Changing a minibinder against an HTH LytTR-type domain-containing protein

The target is an HTH LytTR-type domain-containing protein from Lactobacillus.

Target sequence: MLVNQKIDPQAVDLSVTVNTPKIDKSSTTLQDNLSYFVNDQNLIGYQNGRQKVIALYDVISIHTQDKKVICETNQGNYRLKKRLYEIKSILPQRVFIQVSSSEIVNFSCIQEFALTRNGIYQIIFKNGHTTYSSRRYMQKIKKEFLS

Starting minibinder: QDEAEAERRSRFSELLAALLRIAEESFGDSEGESRVRYESDEDAYIAILFIRDLETGTEFSIEVRAPKPASQ

Structure prediction before any mutation:
């Protein structure tokens, strides 16, 4: 028996439908986690004096630069007015990984991790940009994302 | 010409990867894959993700439809 579950995000441009044989704790957990990512997680960014609502699924990385918090997307870079630690507290931990004290990245945007001879990882994004993990964060990355 | 379309496809692929990871992390033991179909709908990107909860054996499918944005 097949039972369909539909996730109907408020974003008019995206439809996510969960098909499940049975509505239970497993299907509800899946639906809730997907809905959390799609529907209710936005950042407010600023570029050229204009405000933009940034959906979390568009975020590539969030990092500090010149004492500002910068959100990188494929559509451009935006300044966030919240501090990095505040942003970390609202990000889904299953998708966003902190790679240094100054940078959080969307794991799904990573193409490759390369272990350097210093025992840290070079991180290559699908768009070609690169960054590095710090040694402090390396063990969590290895345990939760690379094994 | 093809740069804008390639960027949109890359963004959709990144969305699928994020959704797949969320789906896999929803369970303690799981496996999943994504399958992308562009050819069946000129107005949208469509993909189906498959995920299995290995603890219960339950298999889910997740249909993702992202309409193509209007040109700027």
């Amino acid at each position: 028996m097949l039972v369909n579950q539909k996730i109907d995000p408020q974003a008019v441009d995206l439809s996510v439908t969960v098909n499940t044989p049975k509505i239970d704790k497993s299907s509800t957990t899946l639906q809730d986690n997907l809905s959390y990512f799609v529907n209710d997680q936005n950042l407010i960014g600023y570029q050229n004096g204009r405000q933009k609502v940034i959906a979390l699924y568009d975020v590539i990385s969030i990092h500090t630069q010149d004492k500002k918090v910068i959100c990188e997307t494929n559509q451009g870079n935006y300044r966030l007015k919240k501090r990095l630690y505040e942003i970390k507290s609202i990000l889904p931990q299953r998708v966003f990984i902190q790679v240094s004290s100054s940078e959080i990245v969307n794991f799904s945007c990573i193409q490759e991790f390369a272990l350097t001879r210093n025992g840290i990882y070079q991180i290559i994004f699908k768009n070609g940009h690169t960054t590095y993990s710090s040694r402090r964060y390396m063990q969590k990355i290895k345990k939760e994302f690379l094994s | 010409q093809d740069e804008a379309e390639a960027e949109r496809r890359s963004r959709f692929s990144e969305l699928l990867a994020a959704l797949l990871r969320i789906a896999e992390e929803s369970f303690g033991d799981s496996e999943g894959e994504s399958r992308v179909r562009y050819e069946s709908d000129e107005d949208a990107y469509i993909a189906i993700l498959f995920i299995r909860d290995l603890e219960t054996g339950t298999e889910f499918s997740i249909e993702v439809r992202a309409p193509k944005p209007a040109s700027q």

All structures and binding effects described here are computed, and none has been measured.

What does p.Ser26Val do in the binder's first helix? It ranks lower than the starting design. Serine rests against target Leu30 and hydrogen-bonds to target Asn33, while the valine variant has no reliable placement. Valine lacks a hydroxyl, so losing that bond is a plausible cause.

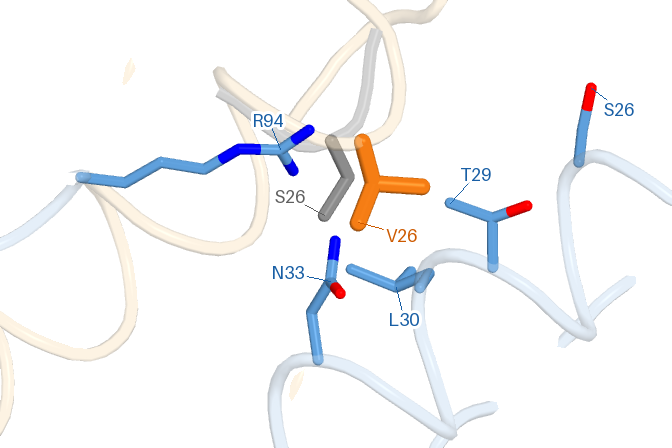
Binder p.Ser26Val overlaid on the earlier pose, with the old side chain gray, the new one orange and target residues, including Leu30 and Asn33, blue. In every panel, a dashed line is a polar contact in that particular model; only those that persist from model to model count as bonds in the text.

How does p.Leu19Asn fare in the same helix? The calculation disfavors it. Leucine lies against target Leu34 and Phe37, and with asparagine the binding mode becomes uncertain. A shorter, polar side chain probably makes a poor partner for this oily patch.

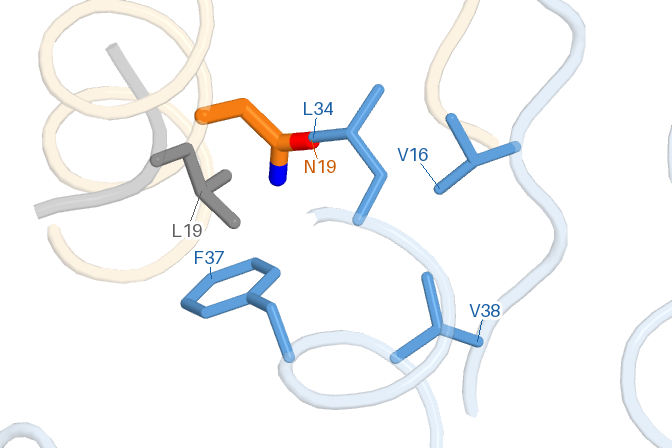
Binder p.Leu19Asn beside target Leu34 and Phe37.

What about p.Leu19Gln with p.Pro67Gly? The pair scores below the incumbent, still the starting design, and yields no dependable pose. Glutamine again puts an amide where leucine meets target Leu34 and Phe37. Glycine removes the ring that touches target Asp13 from the binder's third strand, so either change could be responsible.

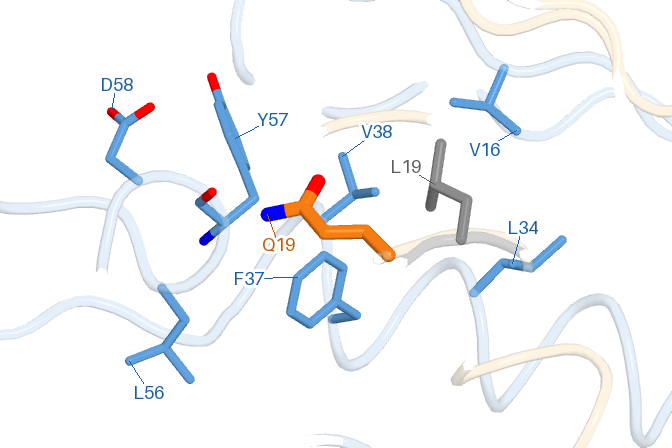
Binder p.Leu19Gln overlaid on the earlier pose near target Leu34 and Phe37.

Does p.Leu19Val with p.Arg21Tyr help? This variant is a poorer predicted binder, with no settled position on the target. Valine is hydrophobic but may be too short to replace leucine against target Leu34 and Phe37. Tyrosine, meanwhile, removes the charge and flexibility of a helix arginine that leans on target Phe107.

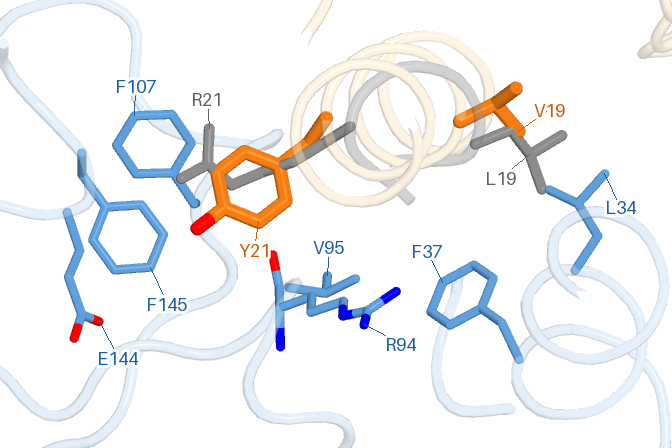
Binder p.Leu19Val and p.Arg21Tyr overlaid on the earlier pose near target Leu34, Phe37 and Phe107.

What happens with p.Arg11Gln and p.Ala23Asp, both in the first helix? The design ranks lower, and its docking is uncertain. Arg11 only grazes target Asp58, Asn74 and Gln75, and Ala23 just brushes target Leu30. Such light contacts explain little, though a carboxylate beside a leucine could be costly.

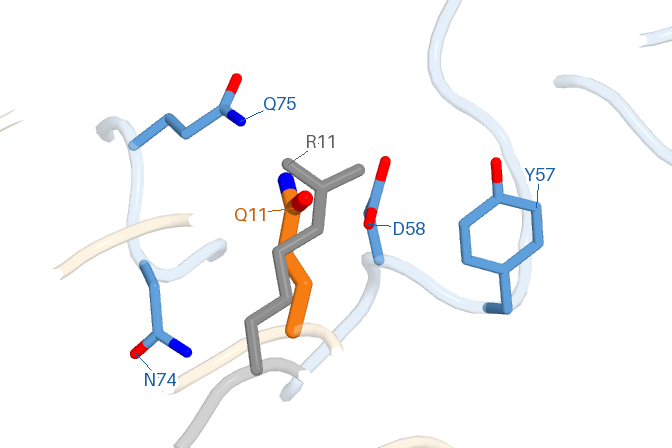
Binder p.Arg11Gln overlaid on the earlier pose near target Asp58, Asn74 and Gln75.

How does p.Ala23Leu do on its own? It scores below the incumbent. Alanine's faint contact with target Leu30 gives way to a complex that cannot be modelled with confidence. Leucine suits an oily neighbor chemically, so the trouble may be a lack of room.

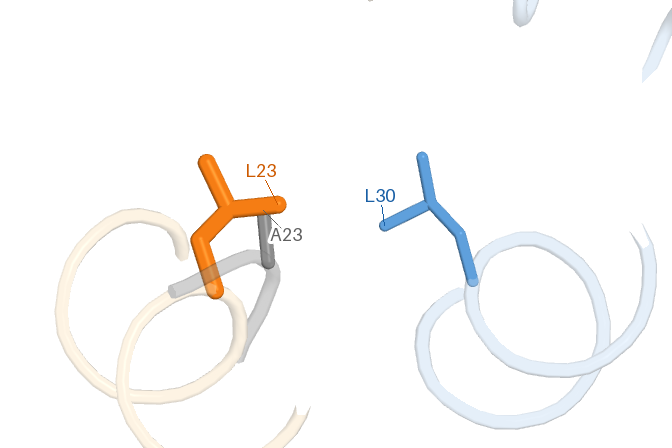
Binder p.Ala23Leu overlaid on the earlier pose beside target Leu30.

And p.Phe27Gln together with p.Phe60Tyr? The combination is disfavored, and no clear pose emerges. Binder Phe27, in a loop, covers target Ser26 and Leu30, while Phe60, on the third strand, meets those residues plus target Thr20 and Ser27. Both changes add polarity around target Leu30, but this step cannot separate their effects.

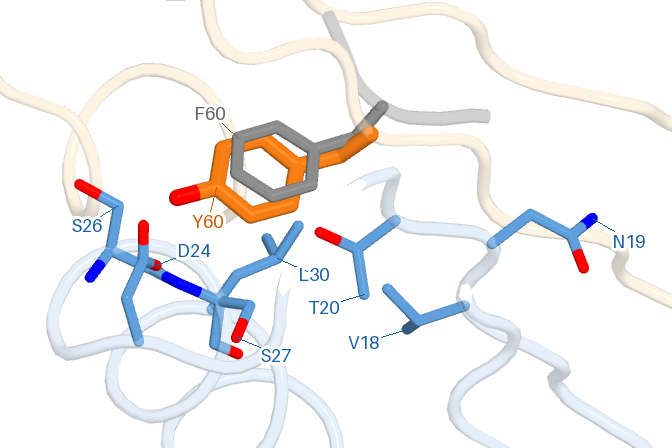
Binder p.Phe60Tyr overlaid on the earlier pose near target Thr20, Ser26, Ser27 and Leu30.

Where do p.Ala18Pro and p.Glu63Arg leave the design? It ranks below the incumbent and lacks a trustworthy placement. Binder Ala18 sits against target Phe37, and proline could distort the helix there. Glu63, on the third strand, pairs with target Thr17 through the backbone, a bond arginine could in principle keep despite reversing the charge.

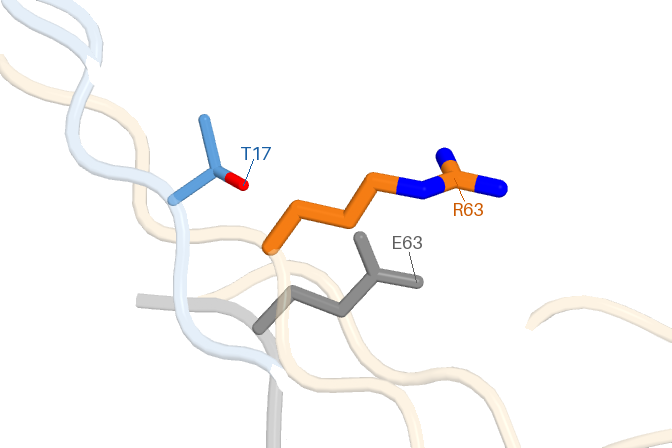
Binder p.Glu63Arg beside target Thr17.

What comes of p.Ile62Tyr with p.Glu63Lys? The result is a poorer predicted binder whose position is unresolved. Binder Ile62 nestles against target Leu30 and Leu34, where a large ring with a hydroxyl may not fit. Lysine also reverses the charge opposite target Thr17, so the blame cannot be assigned.

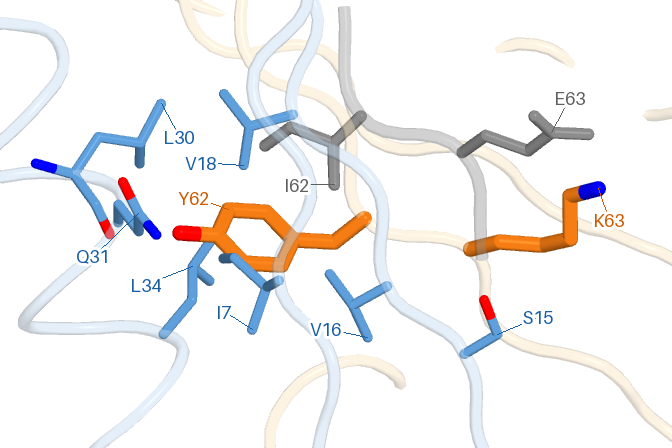
Binder p.Ile62Tyr and p.Glu63Lys overlaid on the earlier pose near target Val16, Val18, Leu30 and Leu34.

Do p.Glu7Ile and p.Glu63Met make a difference? They score below the incumbent, with no convincing complex. Glu7, early in the binder's helix, has no lasting target contact, and Glu63 bonds to target Thr17 through its backbone. Both changes remove a negative charge, but the contacts do not explain the drop.

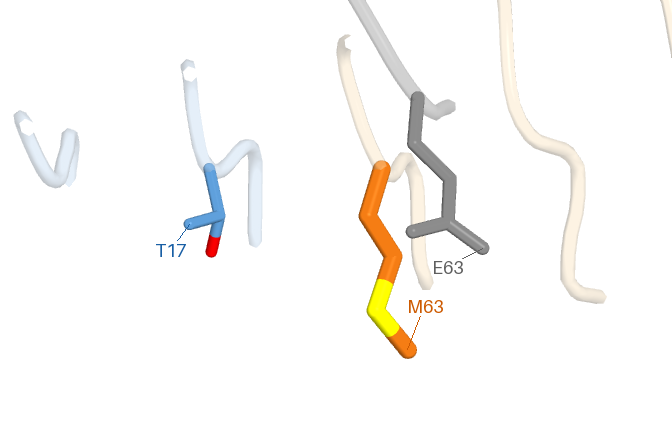
Binder p.Glu63Met beside target Thr17.

How about p.Glu7Lys with p.Thr58Ile? The calculation disfavors this pair and cannot place it reliably. Binder position 7 has no steady partner to lose, while Thr58, on the third strand, touches target Pro21. Extra bulk there or the charge reversal could matter, but neither is tested alone.

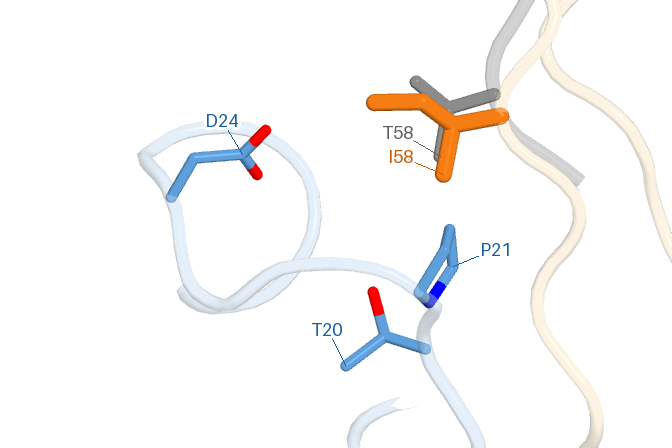
Binder p.Thr58Ile overlaid on the earlier pose near target Thr20, Pro21 and Asp24.

What do p.Ala17Thr and p.Glu63Asp bring? The design ranks far higher and becomes the incumbent, carrying both changes forward. On the helix, alanine hardly reaches target Ser108, whereas the larger threonine packs against it. On the strand, aspartate keeps the backbone pairing with target Thr17 and adds a hydrogen bond to target Asn19, perhaps because its shorter side chain positions the carboxylate well. Binder Arg11 also gains contact with target Asp58 and a hydrogen bond to the backbone of target Tyr57. Neither change can claim the gain alone.

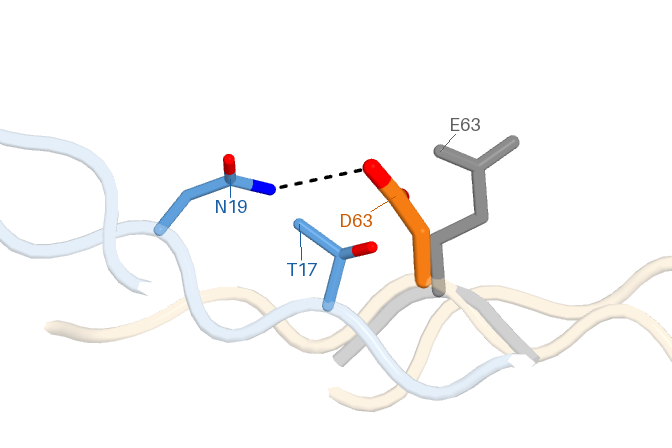
Binder p.Glu63Asp beside target Thr17 and Asn19.

How do p.Ala23Met and p.Phe60Thr perform on this background? They score far below the new incumbent, and the pose becomes unreliable. Binder Ala23 only skims target Leu30 and Leu34, and methionine may crowd that spot. Threonine takes away the ring that spans target Thr20, Ser26, Ser27 and Leu30, possibly leaving a gap.

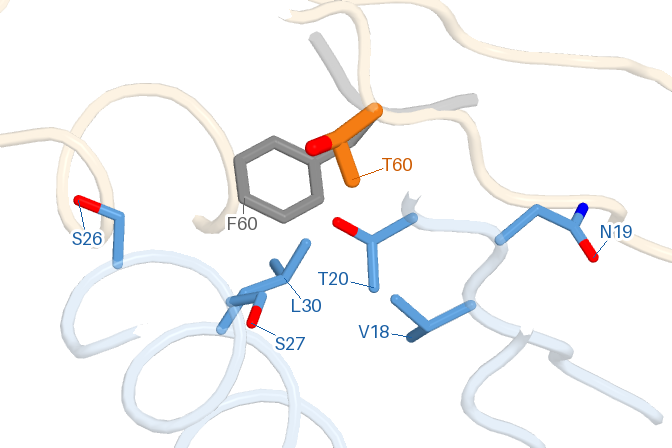
Binder p.Phe60Thr near target Thr20, Ser26, Ser27 and Leu30.

What does p.Pro69Glu do in the loop after the third strand? It gives a far better predicted binder and is kept in the incumbent. Neither proline nor glutamate makes steady contact with the target. Elsewhere, binder Ile22 gains packing with target Pro92, and binder Ser26 with target Thr29. Binder Arg11 moves onto target Asn74, giving up its bond to target Tyr57 and its packing and salt bridge with target Asp58. A freer backbone or the added charge may act indirectly, but the contacts offer no direct explanation.

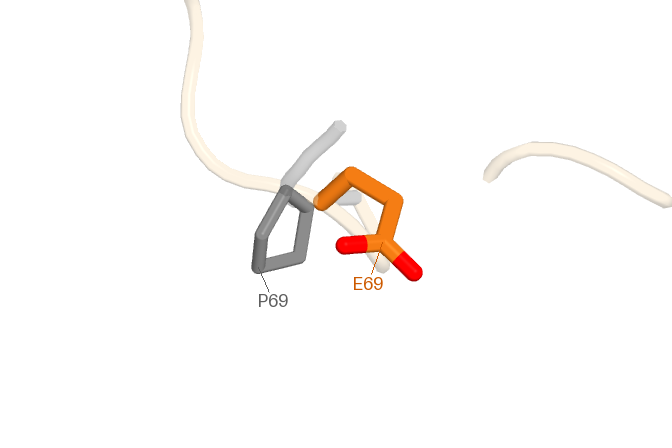
Binder p.Pro69Glu, with no target residue close enough to be drawn.

What is the effect of p.Ala18Val with p.Glu25Ile in the helix? The pair ranks far lower than the incumbent. Valine still meets target Phe37 and Val95, and isoleucine still meets target Arg94, but binder Ser26 loses touch with target Thr29. That small difference hardly explains the fall. Beta-branched residues may strain the helix, and isoleucine also removes a negative charge beside the target arginine.

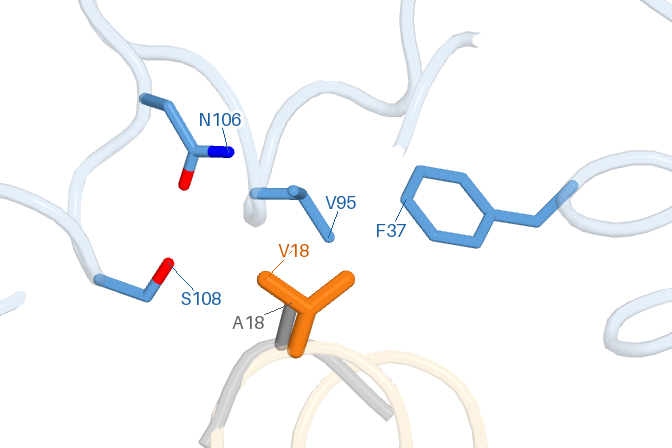
Binder p.Ala18Val near target Phe37 and Val95.

How do p.Glu25Asp and p.Phe60Tyr compare? They score about level with the incumbent, which stays in place. Aspartate keeps glutamate's contact with target Arg94 and adds a salt bridge. Tyrosine retains target Thr20, Ser27 and Leu30 but loses target Ser26, and binder Ile62 slips off target Leu30. Gains and losses may cancel. Tyrosine is tolerated in this setting, which hints that p.Phe27Gln mattered more in the earlier pairing, though the background differs.

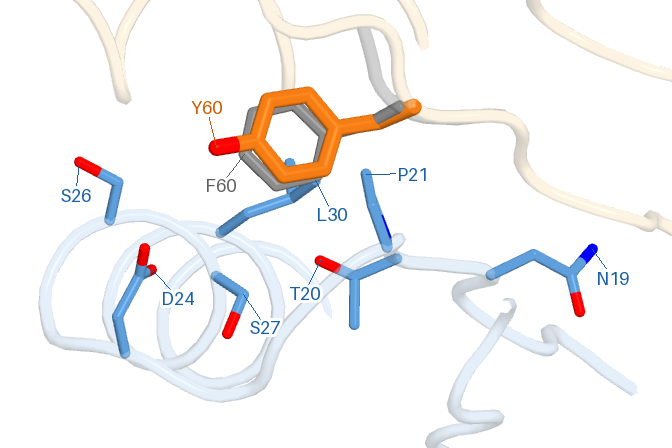
Binder p.Phe60Tyr near target Thr20, Ser26, Ser27 and Leu30.

The best design overall carries p.Ala17Thr, p.Glu63Asp and p.Pro69Glu. It ranks far above the start, and its interface is predicted with confidence.

Final sequence: QDEAEAERRSRFSELLTALLRIAEESFGDSEGESRVRYESDEDAYIAILFIRDLETGTEFSIDVRAPKEASQ

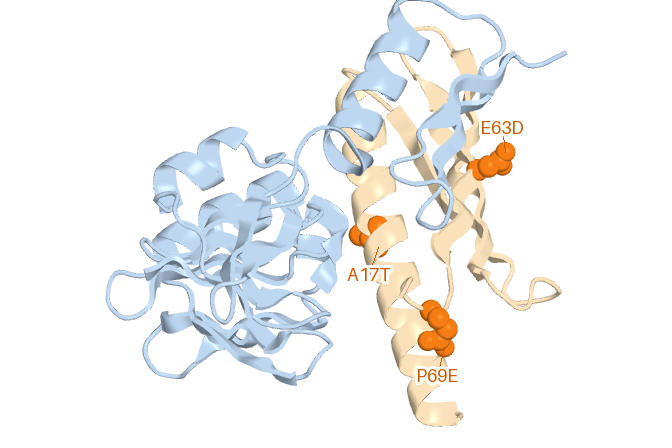
The whole final complex, with the target pale blue, the binder pale orange and the side chains that differ from the start as orange spheres.

The predictions favor a binder that covers the target's hydrophobic patch at Leu30, Leu34, Phe37 and Val95. Binder Leu19, Ile22, Phe27 and Ile62 supply the oily side chains, along with an aromatic ring at position 60 and small alanines at 18 and 23. At the edges, binder Ser26 offers a hydroxyl to target Asn33, an acidic residue at 25 faces target Arg94, and Arg21 lies against target Phe107 and Phe145.

The calculation also favors a strand whose residues 61, 63 and 65 pair through the backbone with target Asn19, Thr17 and Ser15. Binder Asp63 reaching target Asn19 and binder Thr17 against target Ser108 are favored as a pair, and glutamate is preferred to proline at 69. The clearest things to avoid, each tested alone, are asparagine at binder position 19, leucine at 23 and valine at 26. Proline or valine at 18, tyrosine at 62 and arginine, lysine or methionine at 63 are also suspect, though they appear only alongside other changes.